Variants of an antibody Fv against an Actinomycetes ATPase

The target is an ATPase from Actinomycetes, or possibly one domain of it: MAHIAVIGERARVEGWALGGALAVPADDPDEVRAAWHALDDDVSVVVLTPAAARCLEEERERHPDAVLIVVTPP

The starting Fv, numbered sequentially along each chain, is: VH: QVQLVQSGAEVKKPGSSVKVSCKASGYTLDESFVNWVRQAPGQGLEYLGIILVEWDISNYNEKFKGRVTITADKSTSTAYMELSSLRSEDTAVYYCARNRIDSEDPEALPEVWGQGTMVTVSS VL: DVVMTQSPLSLPVTLGQPASISCRSSQSVELLNGFEVLYWFQQRPGQSPRRLIYQASYRASGVPDRFSGSGSGTDFTLKISRVEAEDVGVYYCMQVFKSPQTFGQGTKLEIK

Predicted complex (target, then binder):
Amino acid sequence: MAHIAVIGERARVEGWALGGALAVPADDPDEVRAAWHALDDDVSVVVLTPAAARCLEEERERHPDAVLIVVTPP
Amino acid sequence: QVQLVQSGAEVKKPGSSVKVSCKASGYTLDESFVNWVRQAPGQGLEYLGIILVEWDISNYNEKFKGRVTITADKSTSTAYMELSSLRSEDTAVYYCARNRIDSEDPEALPEVWGQGTMVTVSS
Amino acid sequence: DVVMTQSPLSLPVTLGQPASISCRSSQSVELLNGFEVLYWFQQRPGQSPRRLIYQASYRASGVPDRFSGSGSGTDFTLKISRVEAEDVGVYYCMQVFKSPQTFGQGTKLEIK
Repeated sequence: MAHIAVIGERARVEGWALGGALAVPADDPDEVRAAWHALDDDVSVVVLTPAAARCLEEERERHPDAVLIVVTPP
Repeated sequence: QVQLVQSGAEVKKPGSSVKVSCKASGYTLDESFVNWVRQAPGQGLEYLGIILVEWDISNYNEKFKGRVTITADKSTSTAYMELSSLRSEDTAVYYCARNRIDSEDPEALPEVWGQGTMVTVSS
Repeated sequence: DVVMTQSPLSLPVTLGQPASISCRSSQSVELLNGFEVLYWFQQRPGQSPRRLIYQASYRASGVPDRFSGSGSGTDFTLKISRVEAEDVGVYYCMQVFKSPQTFGQGTKLEIK
């Protein structure tokens, strides 16, 4: 099963909560890392805001090969 | 002002296909994502799928696997949903909904829904 | 698929009185970090749906503060503290925890 998750600041990810993707608001680095580690293993695409992407540099480098990571425009 | 205008109502025969368009007025869809839902007459909502226009990534409800295709044409600012092998139970109003992700202002460009497109499948 | 069950299906309410709508999921819609991935939508007569509540309890931008959501796990509630005439319509819960995303069957709110 493929799923799409979005992690980032609440104001930026609120629109994703329309039902097409799993939107996980996270407003500080600890929340971002917690959201990343809470994702189910059926997530195949992770969309990150630029701030969330900066918090996850190590996780992004070490993520499973089957997960596509994209970063929203600044 | 951003609006989504959907193509007009369609009457289709079983076994045929329908392609519903959803045109944004204003800027392109390339910083947008578009969801599609449908609503059979007198019934509730049913989710069809999403396209992340920025990356051309689509995800579909597996109930419709092989029958639904969601695409976007950035040059015309139009998203499309095509449903093939139509059956009578596909009779519904089809809605598109779009959000943009290019602003930090939570009040800028909230979700916008199309007006709906009635698709009637009858023999 | 995750089945979402709403109650009541029809909800006549006196203007100005509170209203409460229940939504149950066939399995938990909670991420490991405790986030509830449940949304509420409103569809006024003859209109497209609109988002009311995301993440079970967060009110979407532009939604009046008389709307509130609560719940966790498998049991969720949408409340309207004082029903106004413009609140007439059908209310849907939706889970986004597991693909495919699914809606409840809807609750029709009407004024007595």

All structures and effects on binding described here are computed predictions, not measurements.

When VL Phe97 is swapped to Val in CDR-L3, predicted affinity holds. Phe97 hydrogen-bonds to target His3 through its backbone, whereas Val only grazes target His3 and Leu22. Nearby VL Ser99 gains contact with His3, which may compensate. The starting Fv remains the working design.

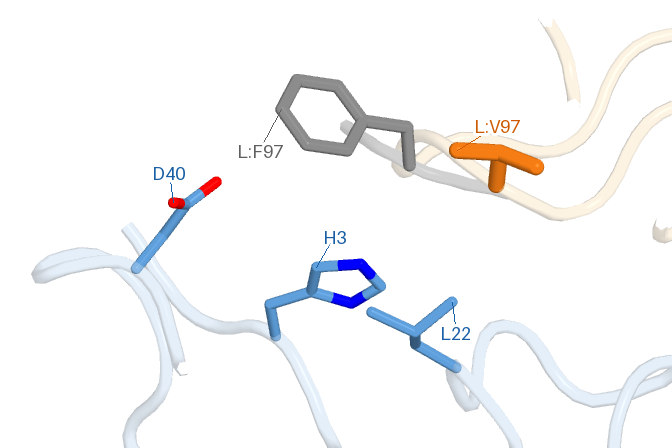
VL Phe97 to Val, with the old side chain in gray, the new one in orange, and target His3, Leu22 and Asp40 in blue. In every panel, a dashed line is a polar contact in that particular model; only those that persist from model to model count as bonds in the text.

Swapping VH Ile57 to Arg together with VL Gln101 to Leu is predicted to make a far looser binder. Ile57 in CDR-H2 rests against target Val45 and Leu68, and Gln101 in CDR-L3 hydrogen-bonds to the backbone of target Gly19 and Gly20. The variant cannot be placed reliably on the target. A charge on a hydrophobic patch, the loss of a polar side chain, or both could be responsible. Neither swap is kept.

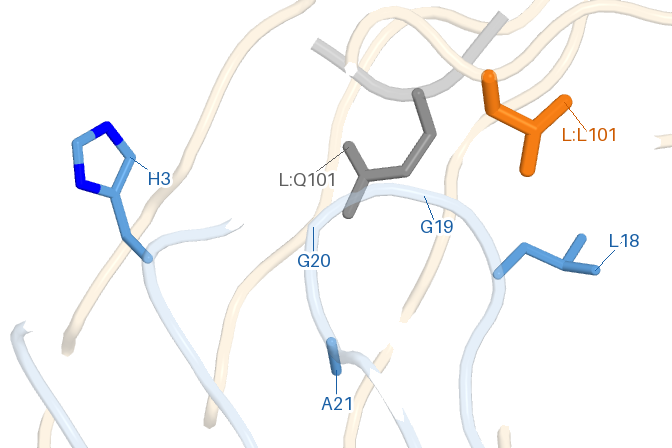
VL Gln101 to Leu, with target His3 and Leu18 to Ala21.

The design combining VH Trp55 to Tyr with VL Val96 to Leu is predicted to be strongly affinity-lowering. Trp55 in CDR-H2 covers target Val47, Val70, Val71 and Thr72, while Val96 in CDR-L3 touches target Gly19 and bonds through its backbone to His3. The modelled complex is too uncertain to show the new contacts, and this design alone cannot separate the swaps. The pair is dropped.

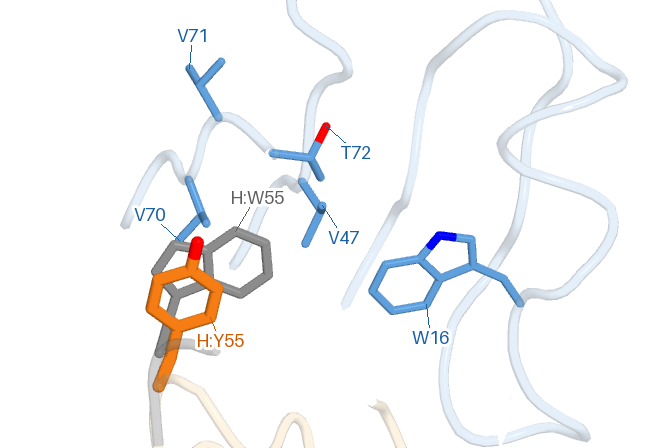
VH Trp55 to Tyr, with target Trp16, Val47 and Val70 to Thr72.

With VH Trp55 to Tyr alone, predicted affinity falls. Tyr retains target Val70 and hydrogen-bonds to the Val71 backbone, but no longer reaches Val47 or Thr72. The broad indole surface seems to be worth more on this largely hydrophobic patch than an added hydrogen bond, and Trp55 stays.

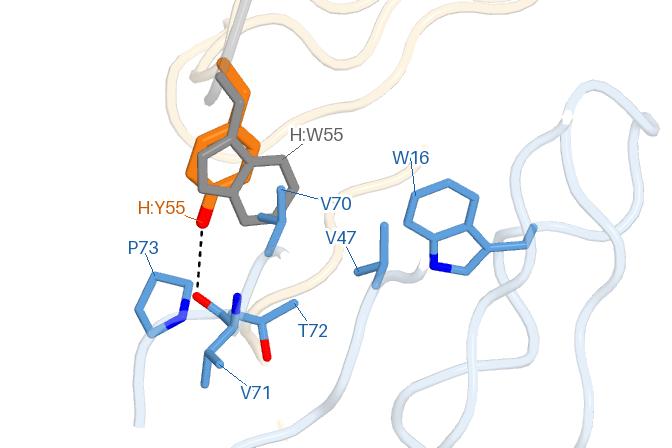
VH Trp55 to Tyr, with target Trp16, Val47 and Val70 to Pro73.

VL Tyr39 to Trp, in CDR-L1, is expected to make the binder neither tighter nor looser. Trp keeps the contact with target Ala17 and adds a hydrogen bond to its backbone. Losses elsewhere may offset this, as VH Trp55 parts from target Val71 and VL Leu31 from target Val24. The working design is unchanged.

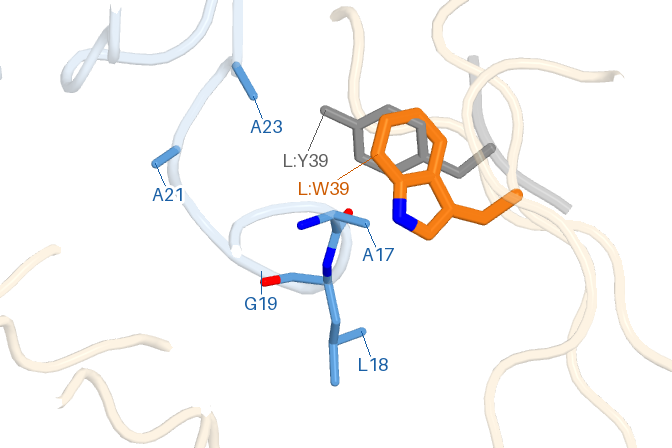
VL Tyr39 to Trp, with target Ala17, Leu18, Gly19, Ala21 and Ala23.

VH Ala97 to Val, at the base of CDR-H3, is modelled as affinity-preserving. Ala scarcely reaches target Leu18, and the larger Val sits against it. VH Asp102 also gains a salt bridge to target Arg12, while VH Asn99 loses target Gly15. These changes bring no clear net benefit, and the swap is not carried forward.

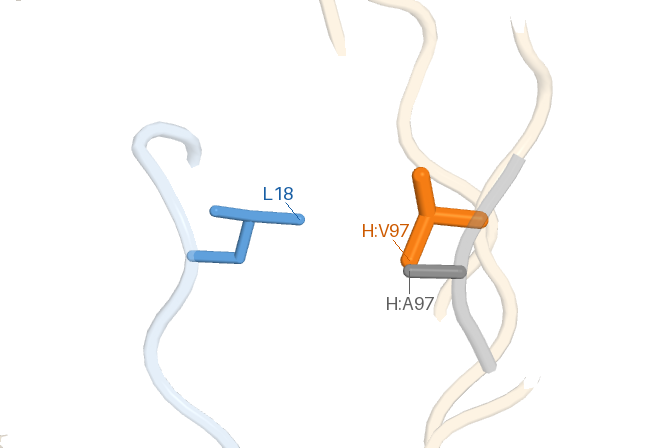
VH Ala97 to Val, with target Leu18.

When VH Ile57 is swapped to Met, computed affinity falls. Met meets the same target residues as Ile, Val45 and Leu68, although nearby VH Leu52 loses target Trp16. The contacts at position 57 do not explain the decline, but the stiffer, branched Ile may support CDR-H2 better. Ile57 is retained.

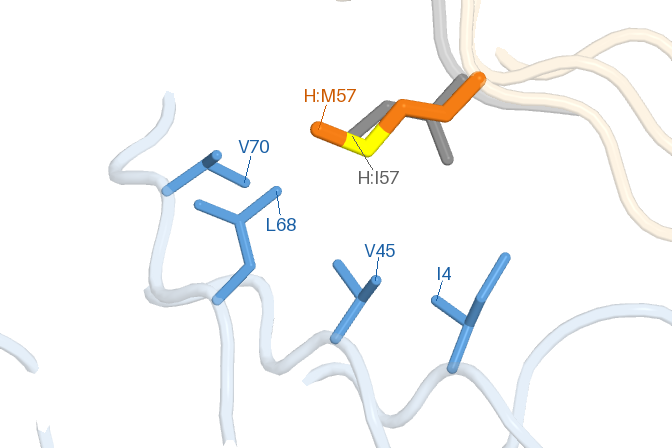
VH Ile57 to Met, with target Ile4, Val45, Leu68 and Val70.

VL Val96 to Leu alone leaves predicted binding about as tight as in the working design. Leu gives up the backbone hydrogen bond to target His3 but lies across His3, Gly19, Ala21 and Leu22, apparently an even trade. The swap is not kept. Neither it nor VH Trp55 to Tyr reproduces their large joint loss, suggesting that they are tolerated less well together.

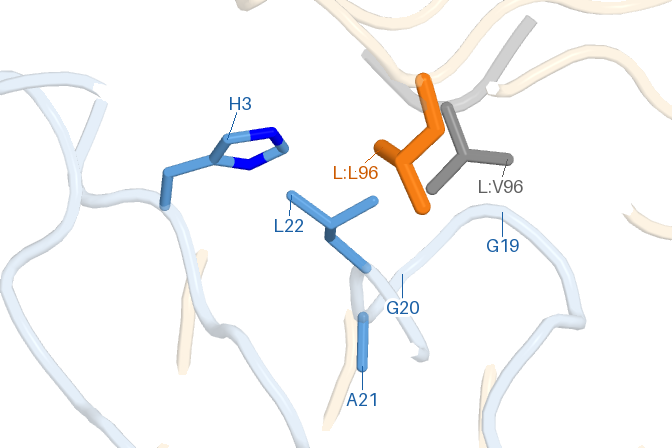
VL Val96 to Leu, with target His3 and Gly19 to Leu22.

The design pairing VH Asn35 to Asp with VL Val96 to Ile is predicted to be affinity-enhancing. Asn35 in CDR-H1 touches target Leu18 and hydrogen-bonds to the Gly20 backbone. Asp extends that bonding to the backbone of Leu18 and Gly19, plausibly because a carboxylate suits the loop's amide groups. Ile96 keeps target Gly19, adds Leu22 and loses the bond to His3. Neither swap is tested alone, so the gain belongs to the pair, and both enter the working design.

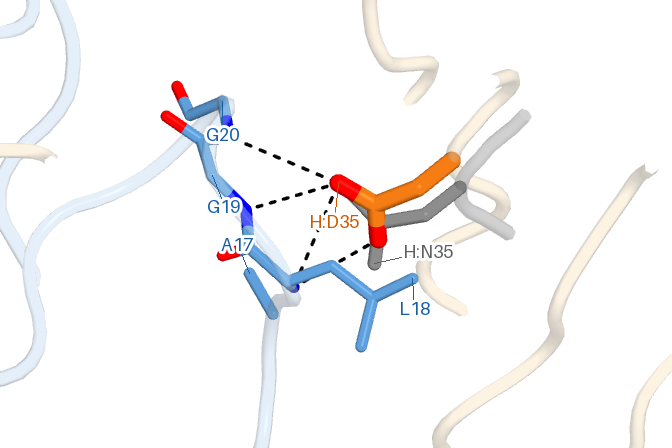
VH Asn35 to Asp, with target Ala17 to Gly20.

When VH Leu52 is swapped to Tyr in CDR-H2, predicted affinity falls sharply. Leu contacts target Ile4, whereas Tyr lies against target Trp16 instead. VH Trp55 loses target Val47, and VH Asn99 loses a hydrogen bond to the Trp16 backbone. The ring may be too bulky to fit without disturbing its neighbours. Leu52 stays.

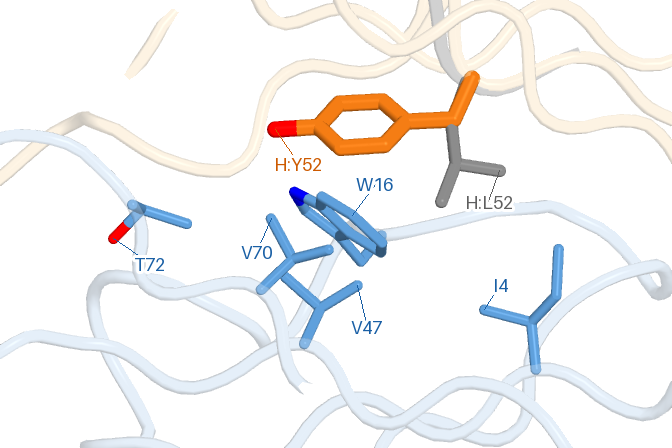
VH Leu52 to Tyr, with target Ile4, Trp16, Val47, Val70 and Thr72.

VH Asp102 to Gln with VL Gln101 to Thr is expected to neither tighten nor loosen binding. In CDR-H3, the new Gln still engages target Arg12 through its backbone. In VL, Thr preserves the hydrogen bond to the backbone of target Gly19. The survival of these polar links may explain the tolerance, and the working design is left as it is.

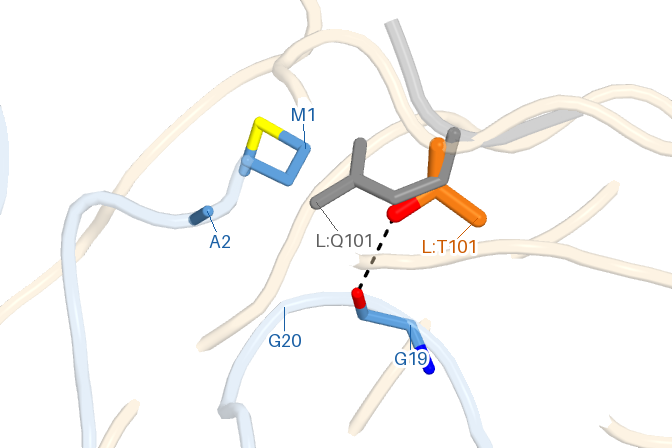
VL Gln101 to Thr, with target Met1, Ala2, Gly19 and Gly20.

VL Phe97 to Leu is computed to be affinity-preserving. In the current working design, Phe97 shares a main-chain hydrogen bond with target Met1, while Leu only brushes target Leu22. Together with the earlier Val swap, this suggests that the aromatic ring contributes little. The swap is not adopted.

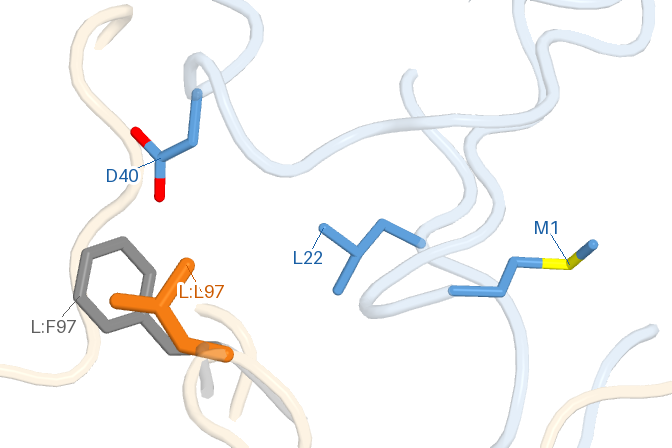
VL Phe97 to Leu, with target Met1, Leu22 and Asp40.

When VL Tyr39 is swapped to Ile, predicted affinity rises. Tyr at this stage touches target Leu18 and hydrogen-bonds to the Ala17 backbone. Ile gives up that bond and makes nonpolar contact with both residues, while VH Leu52 regains target Trp16. Since Trp brings no gain, albeit in an earlier background, a compact aliphatic group may fit here better than a ring. Ile39 joins the working design.

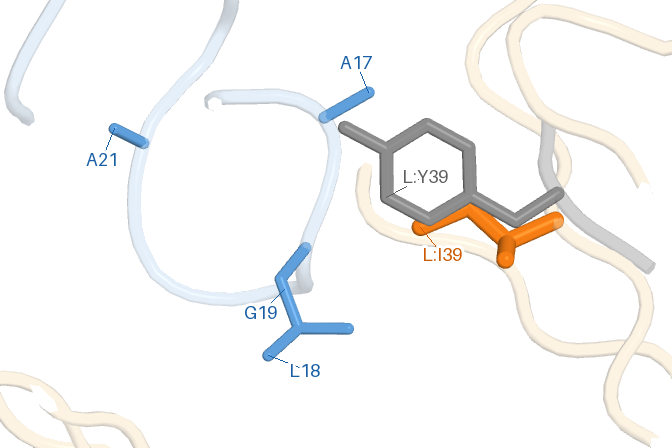
VL Tyr39 to Ile, with target Ala17, Leu18, Gly19 and Ala21.

VH Leu52 to Pro is predicted to make a far looser binder. Pro keeps target Ile4 but loses Trp16, and hydrogen bonds from VH Tyr47 to target Gly20 and from VH Ser103 to target Arg12 disappear. A new salt bridge between VL Lys98 and target Asp40 does not make up the difference. Pro probably underfills the site and may distort CDR-H2, and the swap is discarded.

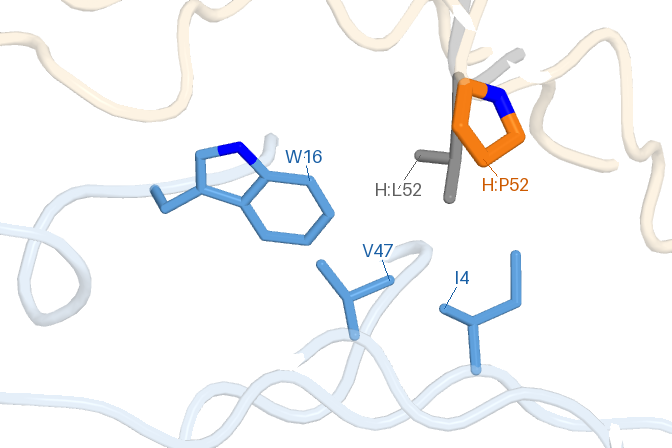
VH Leu52 to Pro, with target Ile4, Trp16 and Val47.

VH Ile101 to Glu, in CDR-H3, is modelled as affinity-enhancing. Ile contacts target Trp16 and Pro73, whereas Glu only skims target Ala11, so its own contacts do not explain the gain. Elsewhere, VH Phe33 gains target Val6, Ala21 and Val47, while VH Leu52 loses Trp16 and VH Asp102 loses its salt bridge to target Arg12. Glu may favor solvent and rearrange the loop, letting Phe33 settle further into the hydrophobic surface. The swap is kept.

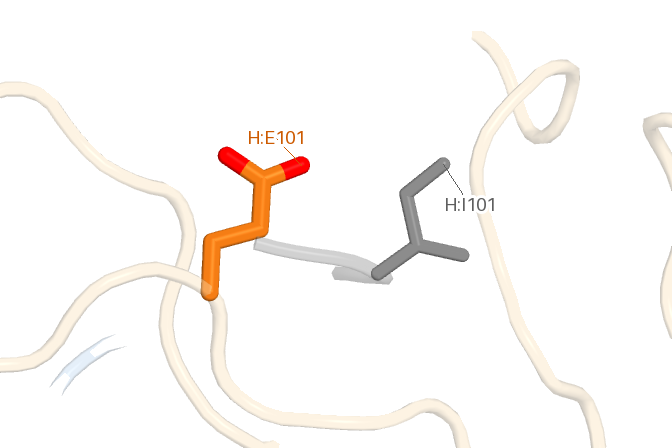
VH Ile101 to Glu, with the previous binder superimposed on the new pose and no target residue near enough to be drawn.

This last design is the best of the series, with a confidently modelled interface and predicted binding far better than that of the starting Fv. It carries VH Asn35 to Asp, VH Ile101 to Glu, VL Tyr39 to Ile and VL Val96 to Ile.

Its sequence is: VH: QVQLVQSGAEVKKPGSSVKVSCKASGYTLDESFVDWVRQAPGQGLEYLGIILVEWDISNYNEKFKGRVTITADKSTSTAYMELSSLRSEDTAVYYCARNREDSEDPEALPEVWGQGTMVTVSS VL: DVVMTQSPLSLPVTLGQPASISCRSSQSVELLNGFEVLIWFQQRPGQSPRRLIYQASYRASGVPDRFSGSGSGTDFTLKISRVEAEDVGVYYCMQIFKSPQTFGQGTKLEIK

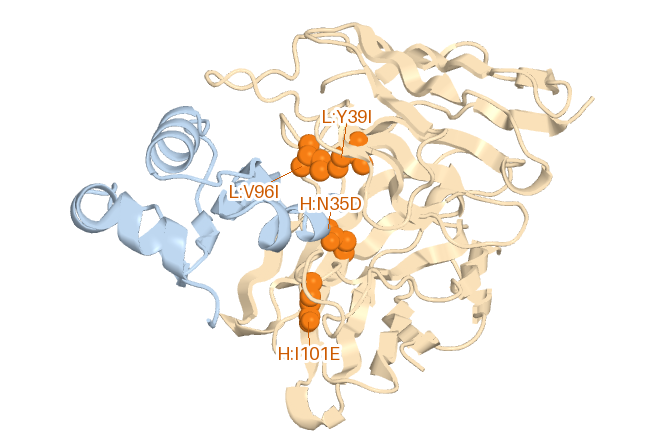
The whole final complex, with the target in pale blue, the binder in pale orange, and side chains that differ from the start as orange spheres.

The predictions favor a binder that covers the target's hydrophobic face with closely fitted nonpolar side chains. VH Phe33 lies against target Val6, Trp16, Ala21 and Val47. CDR-H2 does best with a mid-sized Leu at VH 52 against target Ile4, a broad Trp at VH 55 over target Val47, Val70 and Thr72, and a branched Ile at VH 57 against target Val45 and Leu68.

At the target loop from Ala17 to Gly20, they favor polar partners for the backbone, surrounded by aliphatic contacts. VH Asp35 and VL Gln101 supply hydrogen bonds, with Thr apparently tolerated at the latter, while VL Ile39 and Ile96 supply packing. Asp35 and Ile96 are supported only as a pair. VH 101 does better as Glu than as Ile despite little direct contact, and VL 97 need not be aromatic.

The predictions disfavor Tyr or Pro at VH 52, Tyr at VH 55 (especially alongside Leu at VL 96), Met at VH 57, and Arg at VH 57 combined with Leu at VL 101. Simply adding bulk at VH 97, VL 39 or VL 96 brings no predicted gain.